A phenylalanine on a beta strand offers its ring to a nanobody at the edge of a small patch of valine and leucine side chains. It belongs to the target, a DUF2642 domain-containing protein from Paenibacillaceae.

Target sequence: MNFEERLSAFIGRVIEVVYSNQFIQGRLLRVANEVFVVQAESSNYIPEPREVLIFTENVSFIRIPPR

Starting nanobody: QVQLVESGGGLVQAGGSLRLSCAASGLTSSIIASAWFRRAPGKEREFVAAIKKKSGSTYYADSVKGRFTISRDHAKNTVSLQMNSLRPEDTAVYYCAAVARVRPPGSRGYVNYLYWGQGTRVTVSA

Backbone model:
Amino acid sequence: MNFEERLSAFIGRVIEVVYSNQFIQGRLLRVANEVFVVQAESSNYIPEPREVLIFTENVSFIRIPPR
Amino acid sequence: QVQLVESGGGLVQAGGSLRLSCAASGLTSSIIASAWFRRAPGKEREFVAAIKKKSGSTYYADSVKGRFTISRDHAKNTVSLQMNSLRPEDTAVYYCAAVARVRPPGSRGYVNYLYWGQGTRVTVSA
């Protein structure tokens, strides 16, 4: 099972992504060929939820916190 | 902030072609990639295609591979989607998206924000 197939099992879950010297936390919205989209949660620096497109080739690792 | 305006949508017969365009304005130097998504009635938005600004690498959903081509004109800050061999199931509102690498105030690092256009309607009739 490839990375995208494994990741697709967690659509709807909040995930933590270490990606090209960045850390992004948010709800996994969709997974496609070589890309996935996370809805980043709002914060003092992100006044509204924003969708973030991530290229799988740039991911170092993903943590999926328990519900 | 980045503003995106789509154009080129319309009505086309199955088997036909259509070219969508997306013009970016504002903090366009922060854009590192551009993408197209679409939303058919009653469905969630789905990924269509993406292109990285620097490398020019392209990415396609399986459903459009071989039929759609994404391209970027750096001089005009525009991204295009050439849609060939259109089918009724390609009917959707098509949204341009930009991935912008920004450093929020007080942050030590960059965040990749997705900015969305308002969408352009594509209807493919049988």
């Amino acid at each position: 099972m490839n990375f995208e197939e494994r990741l697709s099992a967690f659509i709807g879950r909040v995930i933590e992504v270490v990606y090209s010297n960045q850390f992004i936390q948010g709800r996994l919205l969709r997974v496609a060929n070589e890309v996935f989209v996370v809805q980043a949660e709002s914060s003092n620096y992100i006044p509204e939820p924003r969708e973030v497109l991530i290229f799988t080739e740039n991911v170092s690792f993903i943590r999926i916190p328990p519900r | 902030q980045v503003q995106l305006v789509e154009s080129g949508g319309g009505l086309v017969q199955a088997g036909g072609s259509l070219r969508l365009s997306c013009a970016a304005s504002g903090l366009t130097s922060s854009i590192i990639a551009s993408a197209w998504f679409r939303r058919a009635p009653g469905k969630e938005r789905e990924f269509v295609a993406a292109i990285k600004k620097k490398s020019g690498s392209t990415y396609y959903a399986d459903s459009v591979k071989g039929r759609f081509t994404i391209s970027r004109d750096h001089a005009k800050n525009t991204v295009s989607l050439q849609m060939n061999s259109l089918r009724p199931e390609d009917t959707a509102v098509y949204y341009c998206a930009a991935v912008a690498r920004v450093r929020p105030p007080g942050s030590r690092g960059y965040v990749n924000y997705l900015y969305w256009g308002q969408g352009t309607r594509v209807t493919v009739s049988a």

All structures here, and the effect of every swap, are computed predictions rather than measurements. Residues are numbered sequentially along each chain, without an antibody numbering scheme.

At the start, binder Ala33, Ala50, Lys52 and Tyr59 surround that ring, target Phe55. The binder's framework residues Phe37 and Phe47 cover target Val35, Val37 and Leu53, while its long CDR3 loop reaches target Tyr19, Gln22 and the strand from Arg50 to Leu53.

Trial 1 changes binder alanine 33 to methionine and is predicted to be harmful. The alanine, in CDR1, rests its methyl group on target Phe55. A longer side chain may not fit there, although the variant cannot be placed reliably enough to show a clash.

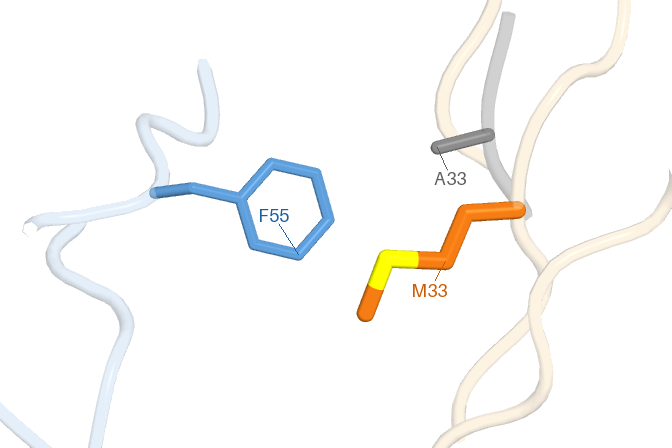
Alanine 33 to methionine beside target Phe55, with the old side chain gray, the new one orange and the target blue. Each close-up shows one of several predicted models, with close polar atoms joined by dashes; a bond that most other predictions lack is treated as absent in the text.

Trial 2 combines alanine 50 to valine, proline 104 to tryptophan and leucine 114 to tyrosine, a set predicted to be harmful. Binder Ala50 lies against target Phe55, Pro104 grazes target Tyr45, and Leu114 runs along target Glu51 to Leu53. All three swaps add bulk, but the resulting arrangement is uncertain and none can be singled out.

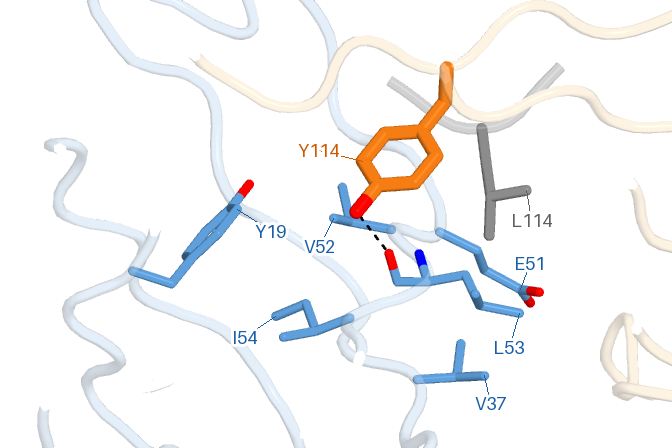
Leucine 114 to tyrosine, with target Val37, Glu51, Val52 and Leu53.

In trial 3, tyrosine 59 to isoleucine, glycine 106 to tryptophan and asparagine 112 to phenylalanine are together predicted to be harmful. Binder Tyr59 hydrogen bonds to target Glu57, and Asn112 to target Tyr19 and Gln22, while Gly106 has no lasting partner. The replacements at 59 and 112 cannot make those side-chain bonds, a plausible cost, though no dependable structure confirms it.

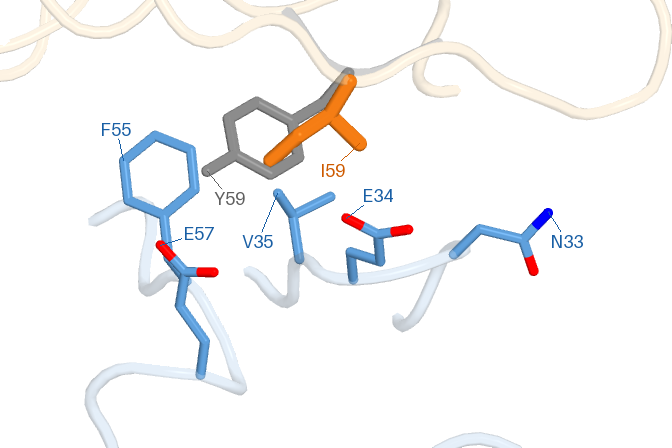
Tyrosine 59 to isoleucine near target Glu34, Phe55 and Glu57.

Valine 111 to aspartate, alone in trial 4, is predicted to be harmless, with no clear gain. The CDR3 valine only brushes target Gln22. The aspartate forms a salt bridge with target Arg50, and binder Tyr113 adds a hydrogen bond to the same arginine. Perhaps these bonds merely repay the cost of taking charged groups out of water. The swap is not kept.

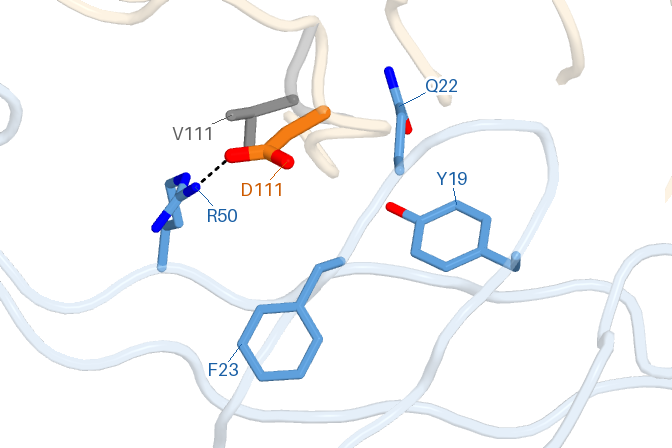
Valine 111 to aspartate, with target Tyr19, Gln22 and Arg50.

Trial 5 changes alanine 33 to tyrosine, alanine 35 to tyrosine and tyrosine 59 to histidine, and the combination is predicted to be harmful. The two binder alanines sit by target Phe55 and Leu53, where large rings may crowd the interface. Histidine also has less reach toward target Glu57 than tyrosine. Both explanations are tentative, since the variant has no well-defined placement.

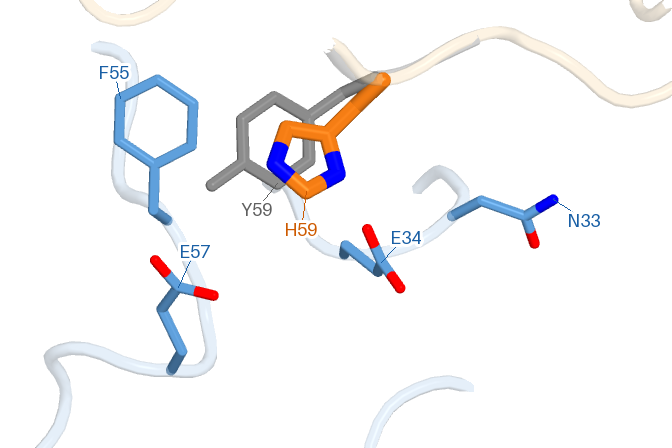
Tyrosine 59 to histidine, laid onto the earlier design's pose, near target Glu34, Phe55 and Glu57.

Tyrosine 59 to arginine, tyrosine 113 to alanine and tyrosine 115 to phenylalanine make up trial 6, which is predicted to be harmful. The binder gives up one ring lying on target Glu34 and Phe55 and another on target Ile46 and Arg50; its Tyr115 has little contact to lose. Arginine could suit the nearby glutamates, but the modelled complex is too uncertain to tell.

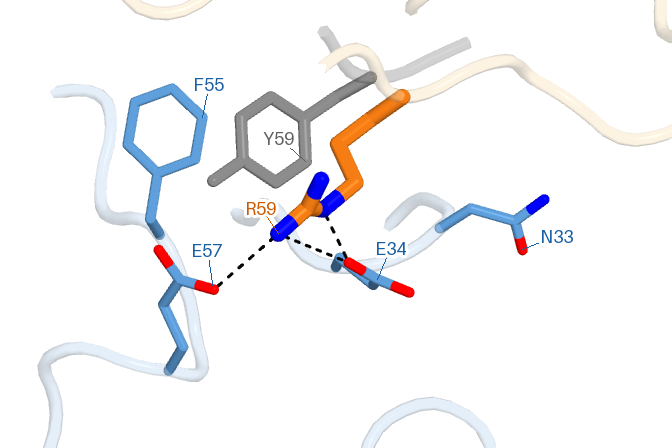
Tyrosine 59 to arginine beside target Glu34, Phe55 and Glu57.

Trial 7 brings tyrosine 59 to leucine, tyrosine 110 to valine and tyrosine 115 to asparagine, and is predicted to be harmless but no improvement. Binder Tyr110 bonds to target Gln22 through its backbone, which valine could also do, and leucine might preserve some packing on target Phe55. The variant's position is unresolved, however, so contacts cannot explain the tolerance. The starting design stays.

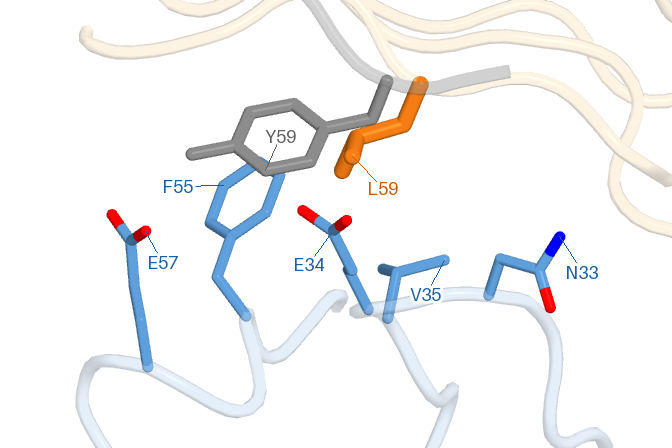
Tyrosine 59 to leucine, with target Asn33, Glu34, Phe55 and Glu57.

Pairing serine 57 to arginine with valine 111 to aspartate, trial 8 is predicted to be harmless, leaving the design about level. The CDR2 serine has no regular contact, whereas the arginine forms salt bridges with target Glu34 and Glu57. Binder Asp111 again pairs with target Arg50, and Pro105 settles against target Tyr45. Matching these charges seems insufficient here, and neither swap is retained.

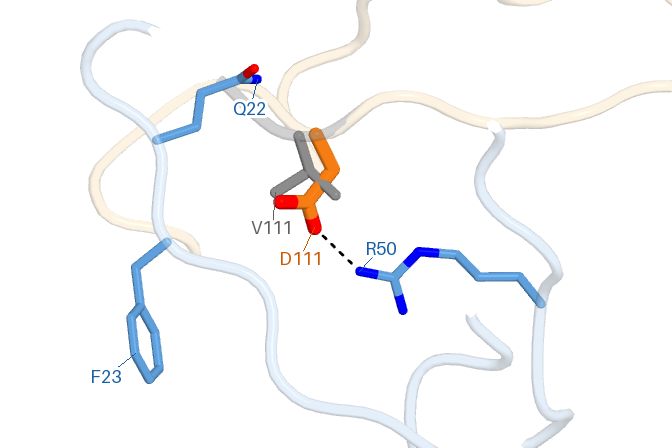
Valine 111 to aspartate near target Gln22, Phe23 and Arg50.

Trial 9 joins valine 99 to serine, valine 111 to aspartate and asparagine 112 to aspartate, and is predicted to be very helpful. Binder Asp111 lies against target Arg50 and forms the salt bridge. Binder Asp112 keeps the hydrogen bonds to target Tyr19 and Gln22 and adds one from its backbone to Arg50. Meanwhile target Leu53 loses packing from binder positions 99 and 37.

Since Asp111 alone makes little difference, the gain appears to need at least one of the other swaps. Adjacent acidic residues may seat CDR3 better beside the target's arginine. All three swaps enter the best design so far.

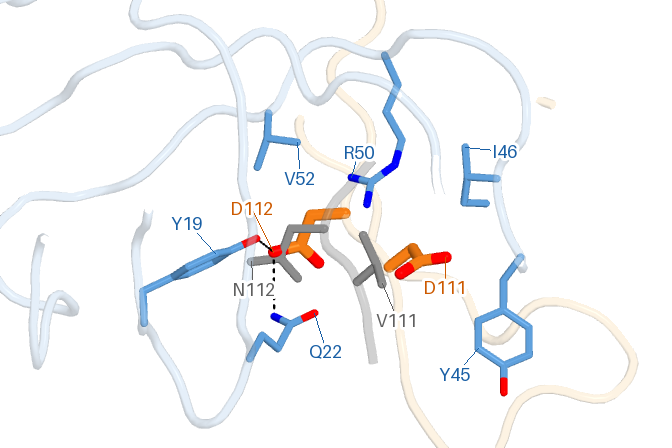
Asparagine 112 to aspartate and valine 111 to aspartate, with target Tyr19, Gln22 and Arg50.

Glycine 109 to threonine, in trial 10, is predicted to be helpful. Neither residue makes a persistent contact, but the loop's bonds shift: target Gln22 lets go of binder Asp112 and bonds to binder Arg101 and the Tyr110 backbone. Threonine allows fewer backbone shapes than glycine, so it may act by steadying CDR3. The swap is carried forward.

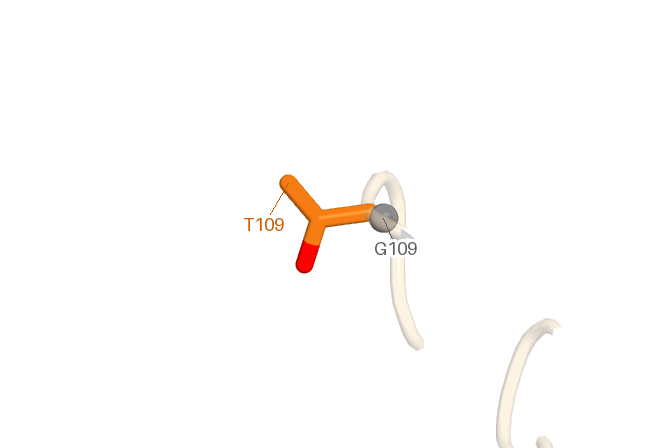
Glycine 109 to threonine, with no target residue near enough to draw.

Trial 11 makes the swaps tyrosine 59 to phenylalanine, aspartate 112 to asparagine and leucine 114 to isoleucine, and is predicted to be very harmful. The binder loses the hydroxyl that bonds to target Glu57 and the charge beside target Tyr19. Isoleucine also branches next to the backbone, just where the binder's main chain pairs with that of target Glu51. Any of these could matter; no trustworthy structure separates them.

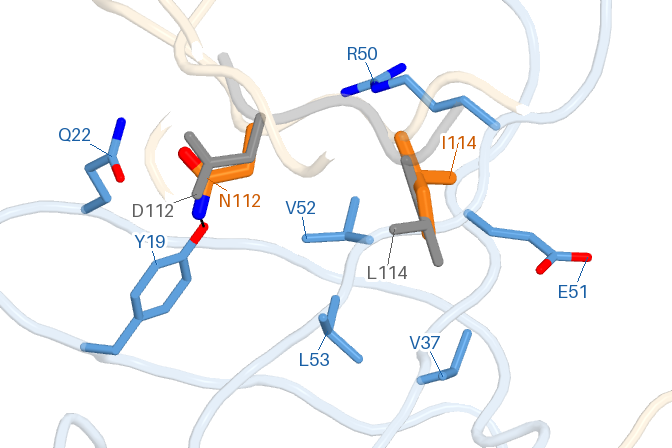
Aspartate 112 to asparagine and leucine 114 to isoleucine, with target Tyr19, Arg50, Glu51 and Leu53.

In trial 12, alanine 50 to tyrosine, arginine 101 to leucine and proline 104 to isoleucine are predicted to be strongly harmful. Leucine cannot reproduce binder Arg101's hydrogen bond to target Gln22, and the proline, by now resting on target Tyr45, may help shape the loop. Tyrosine may also be too large beside target Phe55. The new contacts cannot be established.

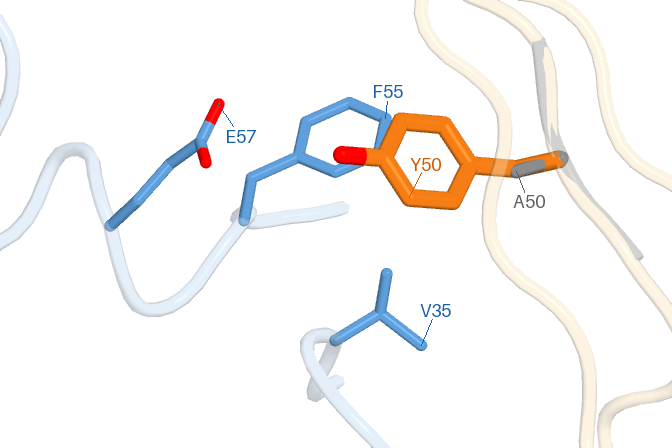
Alanine 50 to tyrosine, overlaid on the earlier design's pose, with target Val35, Phe55 and Glu57.

Lysine 52 to tyrosine, tyrosine 59 to phenylalanine and proline 105 to leucine form trial 13, also predicted to be very harmful. Binder Pro105 only skims target Tyr45, but the other swaps remove both the salt bridge and the hydrogen bond to target Glu57. Leaving that carboxylate without a partner is a likely penalty, though the variant's geometry remains in doubt.

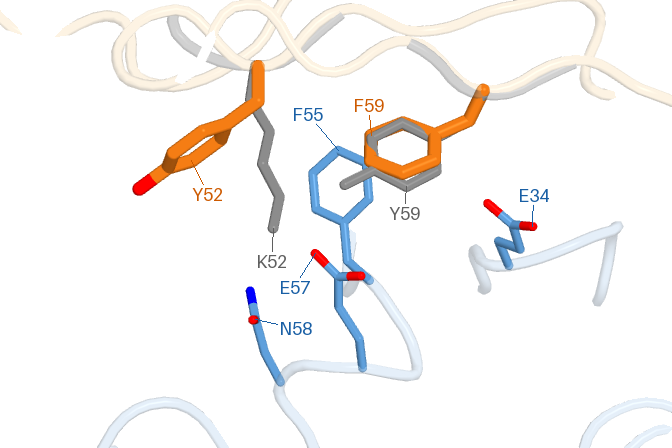
Tyrosine 59 to phenylalanine and lysine 52 to tyrosine, laid onto the earlier design's pose, near target Glu34, Phe55 and Glu57.

Trial 14 turns alanine 35, alanine 50 and lysine 52 each to glycine and is predicted to be severely harmful. This strips away two binder side chains that touch target Phe55, the salt bridge to target Glu57 and a faint contact with target Leu53. No clear binding mode emerges, but lost packing and a looser backbone are both reasonable suspects.

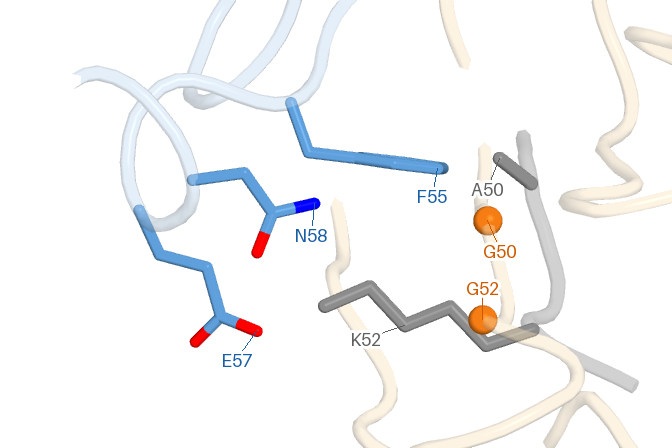
Lysine 52 to glycine and alanine 50 to glycine beside target Phe55, Glu57 and Asn58.

With tyrosine 110 to phenylalanine and aspartate 112 to glutamine, trial 15 is predicted to be very harmful. Both binder positions keep their backbone hydrogen bonds, but the glutamine lies against target Tyr19 and Val52 without the aspartate's bond to Tyr19. Hydrogen bonds from binder Arg101 to target Gln22 and from binder Trp116 to target Glu51 also disappear. The longer, neutral side chain may upset the polar network, although the swap at 110 could contribute.

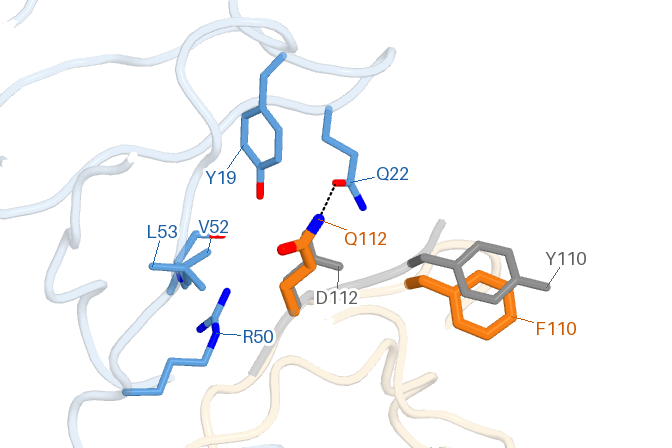
Aspartate 112 to glutamine and tyrosine 110 to phenylalanine, with target Tyr19, Gln22, Arg50 and Val52.

Trial 16 introduces alanine 50 to tyrosine, aspartate 111 to glutamate and leucine 114 to histidine, a group predicted to be strongly harmful. It puts a large ring by target Phe55, lengthens the acid beside target Arg50, and sets a polar ring where binder Leu114 meets target Val37 and Leu53. Crowding and a poorer hydrophobic match are possible causes, but the complex is not reliably modelled.

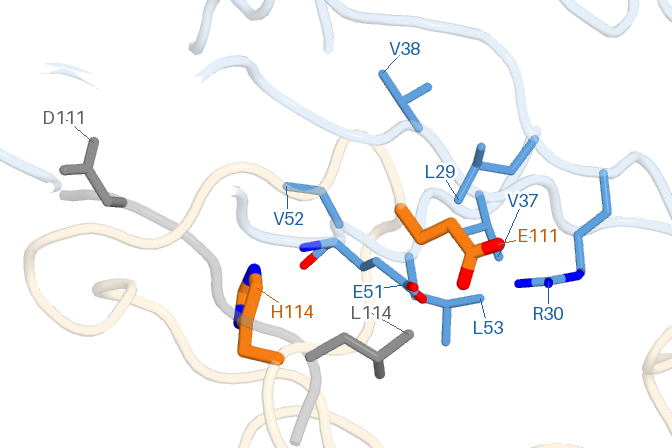
Leucine 114 to histidine and aspartate 111 to glutamate, overlaid on the earlier design's pose, with target Val37, Glu51 and Leu53.

Alanine 50 to isoleucine, serine 57 to arginine and tyrosine 59 to valine, in trial 17, are predicted to be helpful. Where alanine reaches only target Phe55, isoleucine spans target Val35, Leu53 and Phe55. Binder Val59 packs against target Asn33 and Glu34, giving up the tyrosine's contacts with Phe55 and Glu57, while binder Arg57 forms salt bridges with both glutamates.

The swaps may cooperate, with valine making room for isoleucine and arginine replacing the lost polar partner, but their shares are unknown. All three pass into the best design so far.

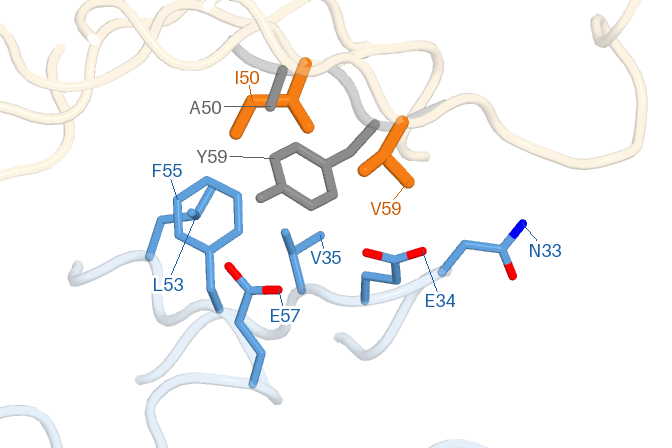
Tyrosine 59 to valine and alanine 50 to isoleucine, with target Asn33, Glu34, Val35, Leu53 and Phe55.

Trial 18 changes tyrosine 110 to alanine and tyrosine 113 to threonine, and the pair is predicted to be helpful. Binder Ala110 loses the backbone bond to target Gln22, while Thr113 touches target Ile46 as well as Arg50. New hydrogen bonds link binder Ser107 and Thr109 to target Tyr45, and binder Asp111 to target Ser43, though binder Leu114 leaves target Val37. Smaller side chains may let CDR3 settle against the target's loop. Both swaps are kept.

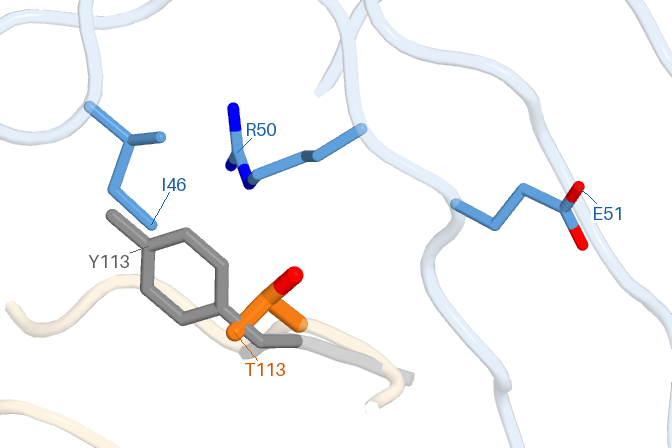
Tyrosine 113 to threonine beside target Ile46, Arg50 and Glu51.

This is the best design overall, predicted to be far better than the start and to form a well-defined interface.

Final nanobody: QVQLVESGGGLVQAGGSLRLSCAASGLTSSIIASAWFRRAPGKEREFVAIIKKKSGRTVYADSVKGRFTISRDHAKNTVSLQMNSLRPEDTAVYYCAASARVRPPGSRTADDTLYWGQGTRVTVSA

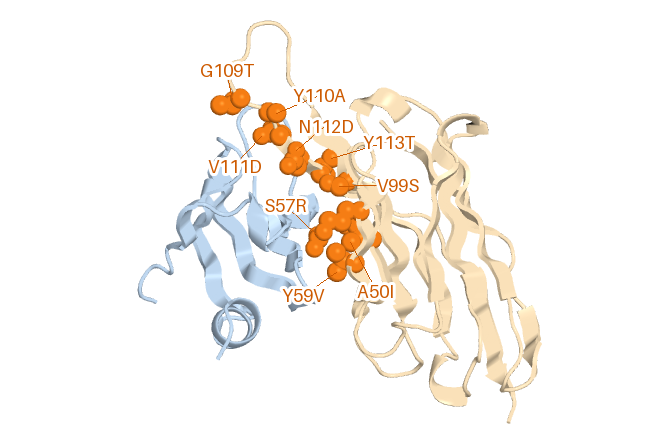
The whole final complex, with the target pale blue, the binder pale orange and the side chains that differ from the start as orange spheres.

The predictions favor a binder that covers target Val35, Leu53 and Phe55 with closely fitted nonpolar groups: a small alanine at binder position 33, the framework rings Phe37 and Phe47, and isoleucine at 50 in company with Val59 and Arg57. Beside this patch, target Glu34 and Glu57 suit positive or hydrogen-bonding partners, supplied by binder Lys52 and Arg57.

In CDR3, they favor short acidic side chains at 111 and 112, facing target Arg50 and Tyr19 and accompanied by Ser99. Binder Leu114 provides backbone pairing with target Glu51 and an aliphatic contact with Leu53. Threonine at 109 and smaller residues at 110 and 113 go with a closer modelled fit to the target loop around Tyr45.

The predictions argue against enlarging binder position 33. On the weaker evidence of combined swaps, they also disfavor tyrosine or glycine at 50, neutral amides in place of Asp112, replacing Leu114, and leaving target Glu57 unpartnered. Added salt bridges alone bring no clear predicted gain; the favored designs combine them with changes to the neighboring side chains.